Designing an antibody against a DUF7344 protein

The target is a DUF7344 domain-containing protein from Natrialbaceae.

Target sequence: MTDQTLDRVFSTLGDSRRRLVCRHLARADEHVVSVGELSAFVADARTERSSAPSDDRRSRIATRLYHVHLPALDDADIVDYDAKNESVAIDSAFPIAVDLLRSVDDRPERPDGAPTID

Starting antibody Fv: VH: EVQLLESGGGLVQPGGSLRLSCAASGFTFSSYQMSWVRQAPGKGLEWVSSISGGGGYIYYADSVKGRFTISRDNSKNTLYLQMNSLRAEDTAVYYCARHDREPGVSFGGLDVWGQGTTVTVSS VL: QAVLTQPASLSASPGASASLTCTLRSGLNVGEYYIYWYQQKPGSPPQYLLRYLSDSNKQQGSGVPSRFSGSKDASANAGILLISGLQSEDEADYYCMITELGKRVFGGGTKLTVL

A model of the two together, with the target as the first chain:
Amino acid sequence: MTDQTLDRVFSTLGDSRRRLVCRHLARADEHVVSVGELSAFVADARTERSSAPSDDRRSRIATRLYHVHLPALDDADIVDYDAKNESVAIDSAFPIAVDLLRSVDDRPERPDGAPTID
Amino acid sequence: EVQLLESGGGLVQPGGSLRLSCAASGFTFSSYQMSWVRQAPGKGLEWVSSISGGGGYIYYADSVKGRFTISRDNSKNTLYLQMNSLRAEDTAVYYCARHDREPGVSFGGLDVWGQGTTVTVSS
Amino acid sequence: QAVLTQPASLSASPGASASLTCTLRSGLNVGEYYIYWYQQKPGSPPQYLLRYLSDSNKQQGSGVPSRFSGSKDASANAGILLISGLQSEDEADYYCMITELGKRVFGGGTKLTVL
């Protein structure tokens, strides 16, 4: 595993929506997931804090997923994005992404006054 | 009718080995992820292991990793669990379970369960 | 620190409603998880009831009555199984489950008694 591969995965996982996609794929029973299911999941997860989302909001989230986030994950070899068939499969860098997400999820609670990430 | 039938349970001494089988019928076995789930006497459910439909993705609970091996033979519609280095805490009813698979949905519950086979590990 | 925590027991009257909770440990956000629910009667294997991510992303198990429903309480970081119109046959053990990185984790289970 090269430092360039790790750098690419880190850079790509700097966005919360791309991390959410990876977490969703890691929790799936299948290693191929439809873009429709991914966009519904992302839309639901991002609106759980507010009142019921509209179909317009789901459509906007789906559009960004199609044009920005899935292409970025594909470029980093984390997923294999098939835009024509509207499907997403895990790819060669996915295990690295999962390992990074697991280490973040297992981290102890951050001390007060520590710099925040975002 | 979709059915799962476990077999191979029994009494075994600590450090011993046992192989469980689960015969599947009434569905396209190779299309479904399968799991083993166990339940110790008077206790709750504990997931043990899962295997994808094609057999390419395998997962184990930390408590059994390195001792148990899940496998499947899609030509025989059969799921297996090879259990080695058995311990008293492995005593349980072992269930075979199928992951539901709906079109366009990649997250299925364990929708079909067998009746279970009992494994007792005691000296 | 358990990943999923369920109360050991709960009692409710016939015809009333029962609200069974499944609390995720700190560090996990219930909004990101499908919460799966199972019913188990004495001497029988578990039966799948439903899964719940959100009101727009949920599934009822085959043959499961609509009086069983899922929800979430975000402030408590918990999944909820609501059983309305309680019947004596609803007396059972109830387990929640999540999937995390290919692994399944069950809660400890809640014994529901219908008095």

Every structure here is a prediction, and each gain, loss or tie in binding is computed rather than measured.

Round 1 tries L:Y34D, and computed binding drops sharply. (H: and L: mark the antibody's heavy and light chains, target residues have no prefix, and each chain is numbered sequentially.) The tyrosine, in CDR-L1, rests against H24 on a target helix. With aspartate there, the complex cannot be modelled reliably, perhaps because a short, charged side chain cannot replace a broad ring. The starting antibody remains the working design, the one each change is made on and compared with.

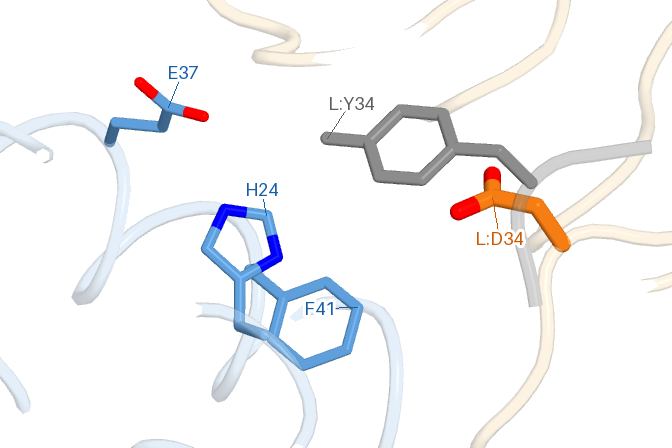
L:Y34D is shown with the old side chain in gray, the new one in orange, and target residues H24, E37 and F41 in blue. These views use one predicted model apiece and draw its polar contacts as dashes; a bond that most other predictions lack is treated as absent in the text.

In round 2, H:S106T leaves computed binding about level and is not kept. This CDR-H3 serine makes a backbone-to-backbone hydrogen bond with D29, touches E30, and bonds to E37 through both backbone and side chain. Threonine retains only hydrogen bonding to E37, which suggests that a small side chain with a hydroxyl is enough here.

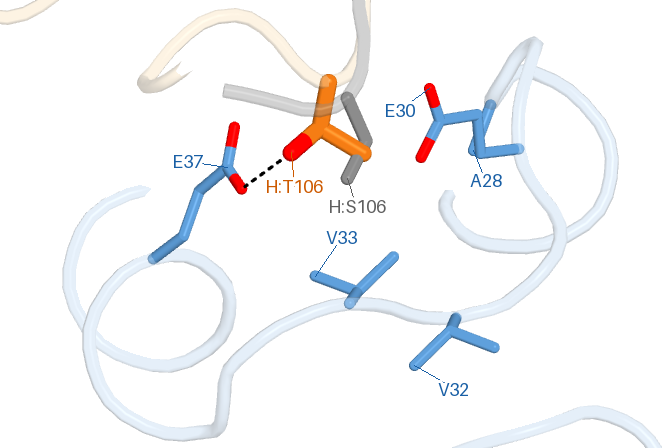
H:S106T is shown among target residues A28, E30, V32, V33 and E37.

Round 3 brings L:L101K, and computed binding goes far down. The CDR-L3 leucine lies against V98 and R102 on a target helix, while the lysine variant has no dependable placement. A positive charge probably sits badly between a greasy valine and an arginine. The leucine stays.

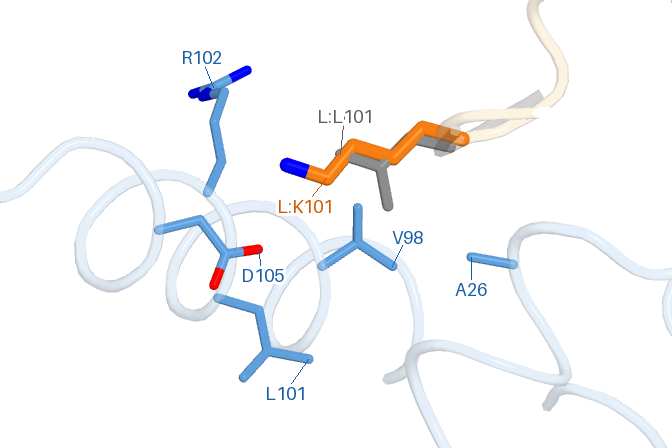
L:L101K appears beside target residues A26, V98, L101, R102 and D105.

With H:S106M in round 4, computed binding falls steeply. No trustworthy structure emerges to show what becomes of serine's bonds to D29 and E37. Since threonine is tolerated, methionine's greater length or missing hydroxyl is the likely problem, and the working design keeps serine.

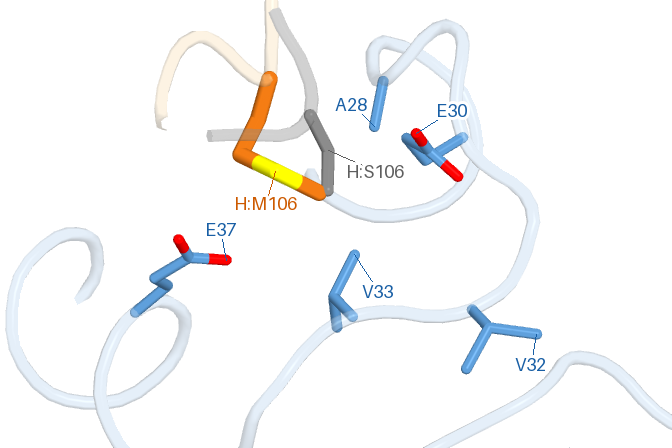
H:S106M is drawn with target residues A28, E30, V32, V33 and E37.

Round 5 tests H:F107Y, and computed binding goes down. The CDR-H3 phenylalanine nestles among H24, R27, A28 and E37. Tyrosine adds only a hydroxyl, yet the binding arrangement becomes uncertain, hinting that this spot has little room for a longer, more polar side chain. The change is dropped.

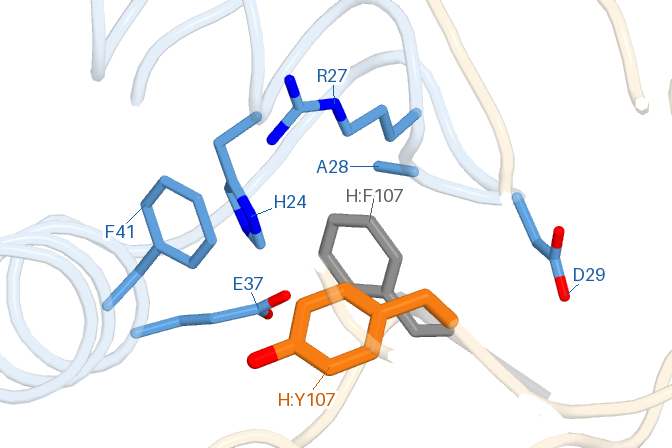
Target residues H24, R27, A28, D29, E37 and F41 surround H:F107Y.

H:V105I, in round 6, makes no real difference to computed binding. Valine at this CDR-H3 position only grazes E37, and isoleucine does the same, so the extra carbon seems to find nothing useful to do. It is not carried forward.

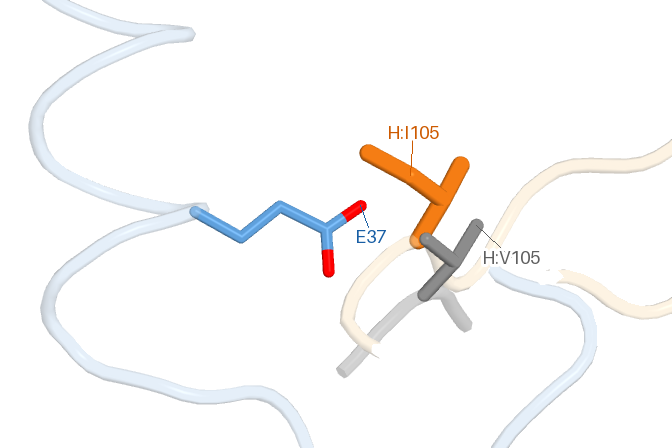
H:V105I is shown next to target residue E37.

Round 7 makes the change L:S56T, and computed binding holds steady. The CDR-L2 serine hydrogen-bonds to D44, whereas threonine merely brushes D44 and R58. That particular bond appears dispensable, but with nothing gained the serine stays.

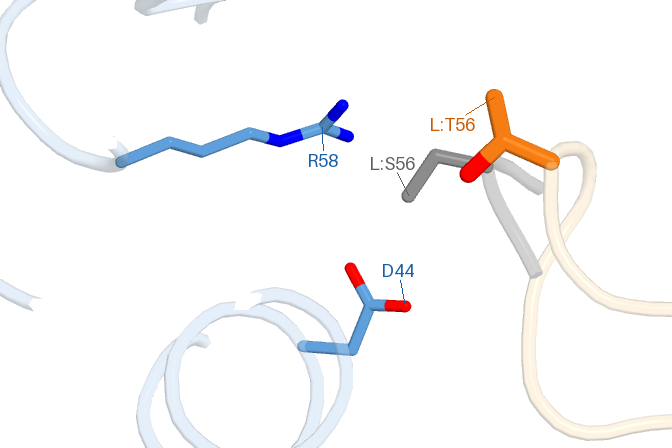
L:S56T appears with target residues D44 and R58.

In round 8, H:Q33Y sends computed binding down. The CDR-H1 glutamine hydrogen-bonds to the backbone of D29, in a target loop. The tyrosine variant gives no convincing complex, possibly because a rigid ring cannot put its polar group where the flexible amide does. Glutamine is retained.

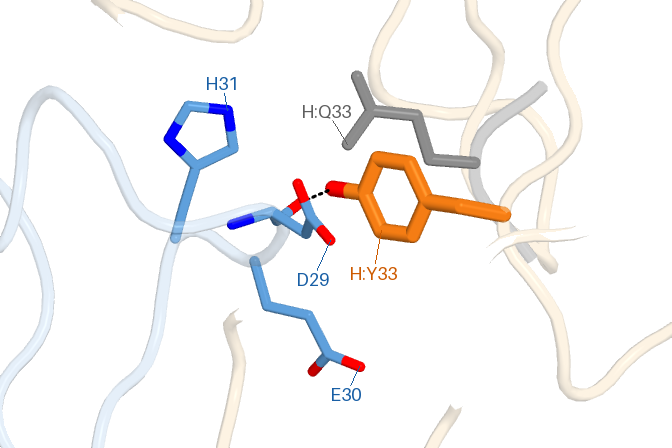
H:Q33Y is shown alongside target residues D29, E30 and H31.

Round 9 tries H:F107V, and computed binding goes up. Where phenylalanine presses on H24, R27, A28 and E37, valine only skims those residues and D29. Elsewhere, L:E32 gains a salt bridge to R23. Taken with the tyrosine result, this suggests a crowded site, where a smaller side chain lets the surrounding interface settle. H:F107V joins the working design.

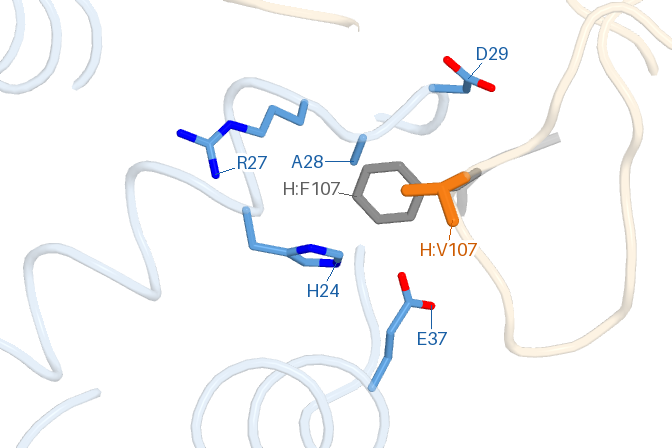
H:F107V is drawn among target residues H24, R27, A28, D29 and E37.

With H:V105T in round 10, computed binding rises. Threonine has the same glancing contact with E37 as valine, so the local contacts do not explain the gain. Farther off, H:Y59 now rests on H31 and hydrogen-bonds to it, while the salt bridge from H:R101 to E30 and the hydrogen bond from L:N57 to D44 disappear. A polar side chain may suit this acidic neighborhood better than valine or isoleucine. The working design now carries H:V105T as well.

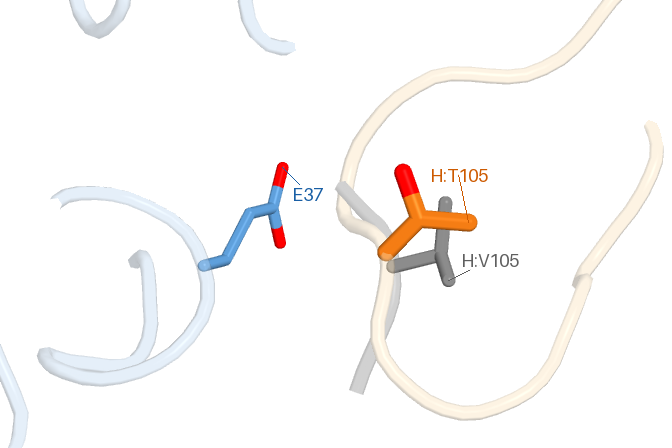
H:V105T appears beside target residue E37.

Round 11 tests H:Y57T, and computed binding is essentially unchanged. The CDR-H2 tyrosine leans on H31, which threonine hardly reaches, and H:Y59 also stops packing against that histidine. This aromatic cover apparently contributes less than its size suggests. The change is not adopted.

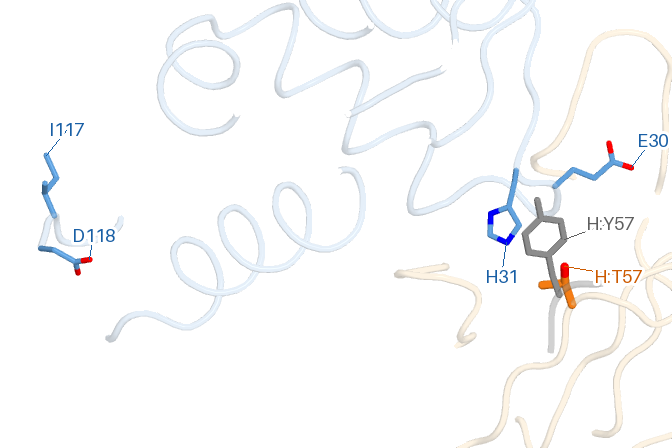
H:Y57T is shown with target residues E30, H31, I117 and D118.

In round 12, L:G102L sends computed binding far up. Glycine, with no side chain, makes only faint contact with A26 from CDR-L3. Leucine settles against both A26 and V98, plausibly covering a nonpolar patch that glycine leaves open. The effects also spread: H:V107 now packs against H24, L:G31 forms a backbone-to-backbone hydrogen bond with R46, and L:E32 lies against that arginine, although H:Q33 loses its packing on D29. L:G102L enters the working design.

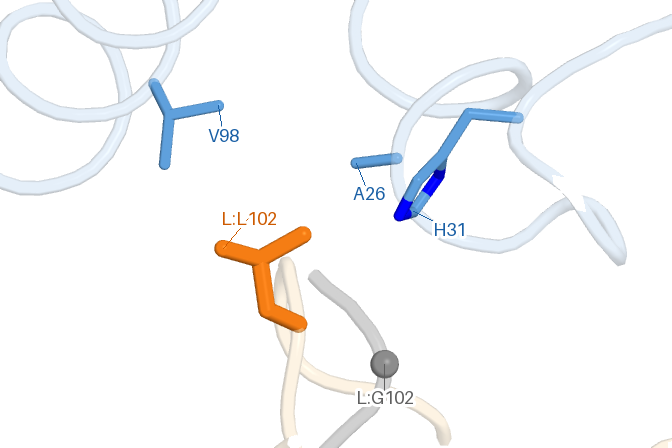
L:G102L is shown near target residues A26, H31 and V98, with the old binder laid onto the new pose.

L:E32Q, in round 13, leaves computed binding about where it is. The CDR-L1 glutamate packs against L20 and R46, forms salt bridges with R23 and R46, and bonds to R27 through its backbone. Glutamine keeps the L20 and R27 contacts and hydrogen-bonds to R23, while L:S56 loses its packing on A52. A neutral polar group thus seems able to stand in for the charge. The working design keeps glutamate.

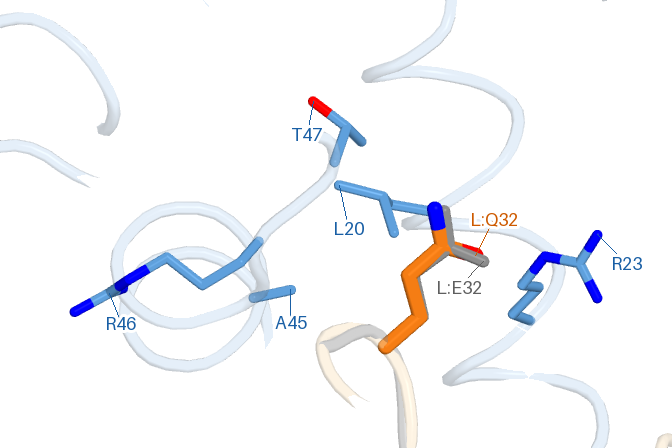
L:E32Q is drawn with target residues L20, R23, A45, R46 and T47.

Round 14 brings L:Y33E, and computed binding scarcely moves. The CDR-L1 tyrosine lies against R27, and glutamate forms a salt bridge with it instead. Meanwhile, the backbone hydrogen bond from L:T99 to R27 is lost, as is the packing of L:S56 on A52. The gains and losses may simply cancel, and the tyrosine stays.

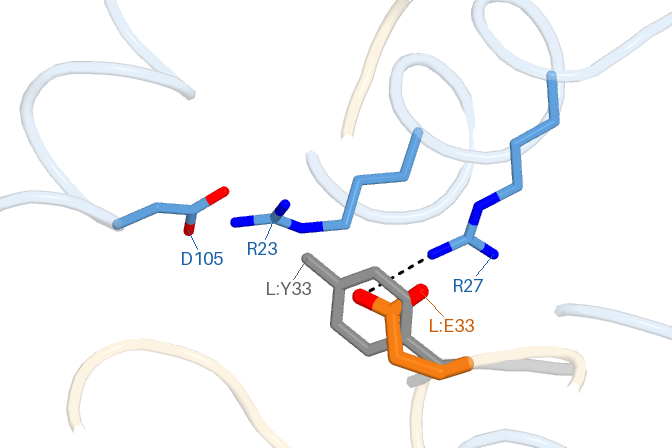
L:Y33E appears among target residues R23, R27 and D105.

With L:E32K in round 15, computed binding goes down by a wide margin. Lysine gives up glutamate's contacts with L20, R23, R27 and R46, and lies against D105 and D118 as the antibody shifts on the target. H:Q33 and H:H99 gain hydrogen bonds to D29, but H:G53, H:G54 and H:Y57 lose contacts with E30. Because neutral glutamine is tolerated, repulsion from the arginines is a likelier cause than the missing salt bridges alone. The change is discarded.

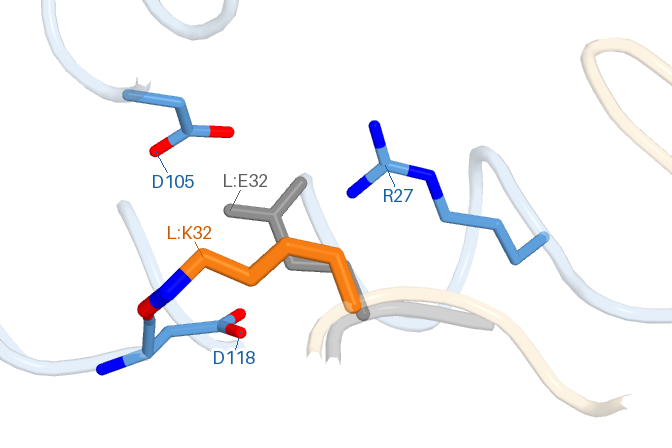
L:E32K is shown with target residues R27, D105 and D118, with the old binder laid onto the new pose.

The best design overall carries H:V105T, H:F107V and L:G102L. Its computed binding is far above that of the starting antibody, and its interface is predicted with confidence.

Final sequence: VH: EVQLLESGGGLVQPGGSLRLSCAASGFTFSSYQMSWVRQAPGKGLEWVSSISGGGGYIYYADSVKGRFTISRDNSKNTLYLQMNSLRAEDTAVYYCARHDREPGTSVGGLDVWGQGTTVTVSS VL: QAVLTQPASLSASPGASASLTCTLRSGLNVGEYYIYWYQQKPGSPPQYLLRYLSDSNKQQGSGVPSRFSGSKDASANAGILLISGLQSEDEADYYCMITELLKRVFGGGTKLTVL

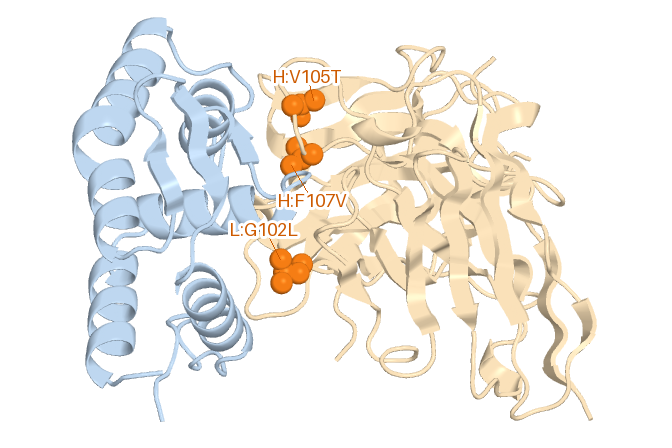
The whole final complex shows the target in pale blue, the antibody in pale orange, and the side chains that differ from the start as orange spheres.

Against this target, the predictions favor nonpolar cover for the helical surface around A26 and V98, supplied by leucines at L:101 and L:102. They also favor keeping the tyrosine at L:34, which lies against H24 and F41. In CDR-H3, compact side chains do best: threonine at H:105, serine or threonine at H:106 to hydrogen-bond with E37, and valine at H:107 against H24 and R27. Near R23 and R46, L:32 can be glutamate or glutamine, and beside D29, glutamine suits H:33 better than tyrosine. There is more freedom at L:33, L:56 and H:57, where the replacements tried leave computed binding level.

The predictions argue against a positive charge at L:32 or L:101, both of which face target arginines, and against a short acid in place of the ring at L:34. They also disfavor long or bulky side chains at H:33, H:106 and H:107, where the heavy chain meets the target around its D29 loop.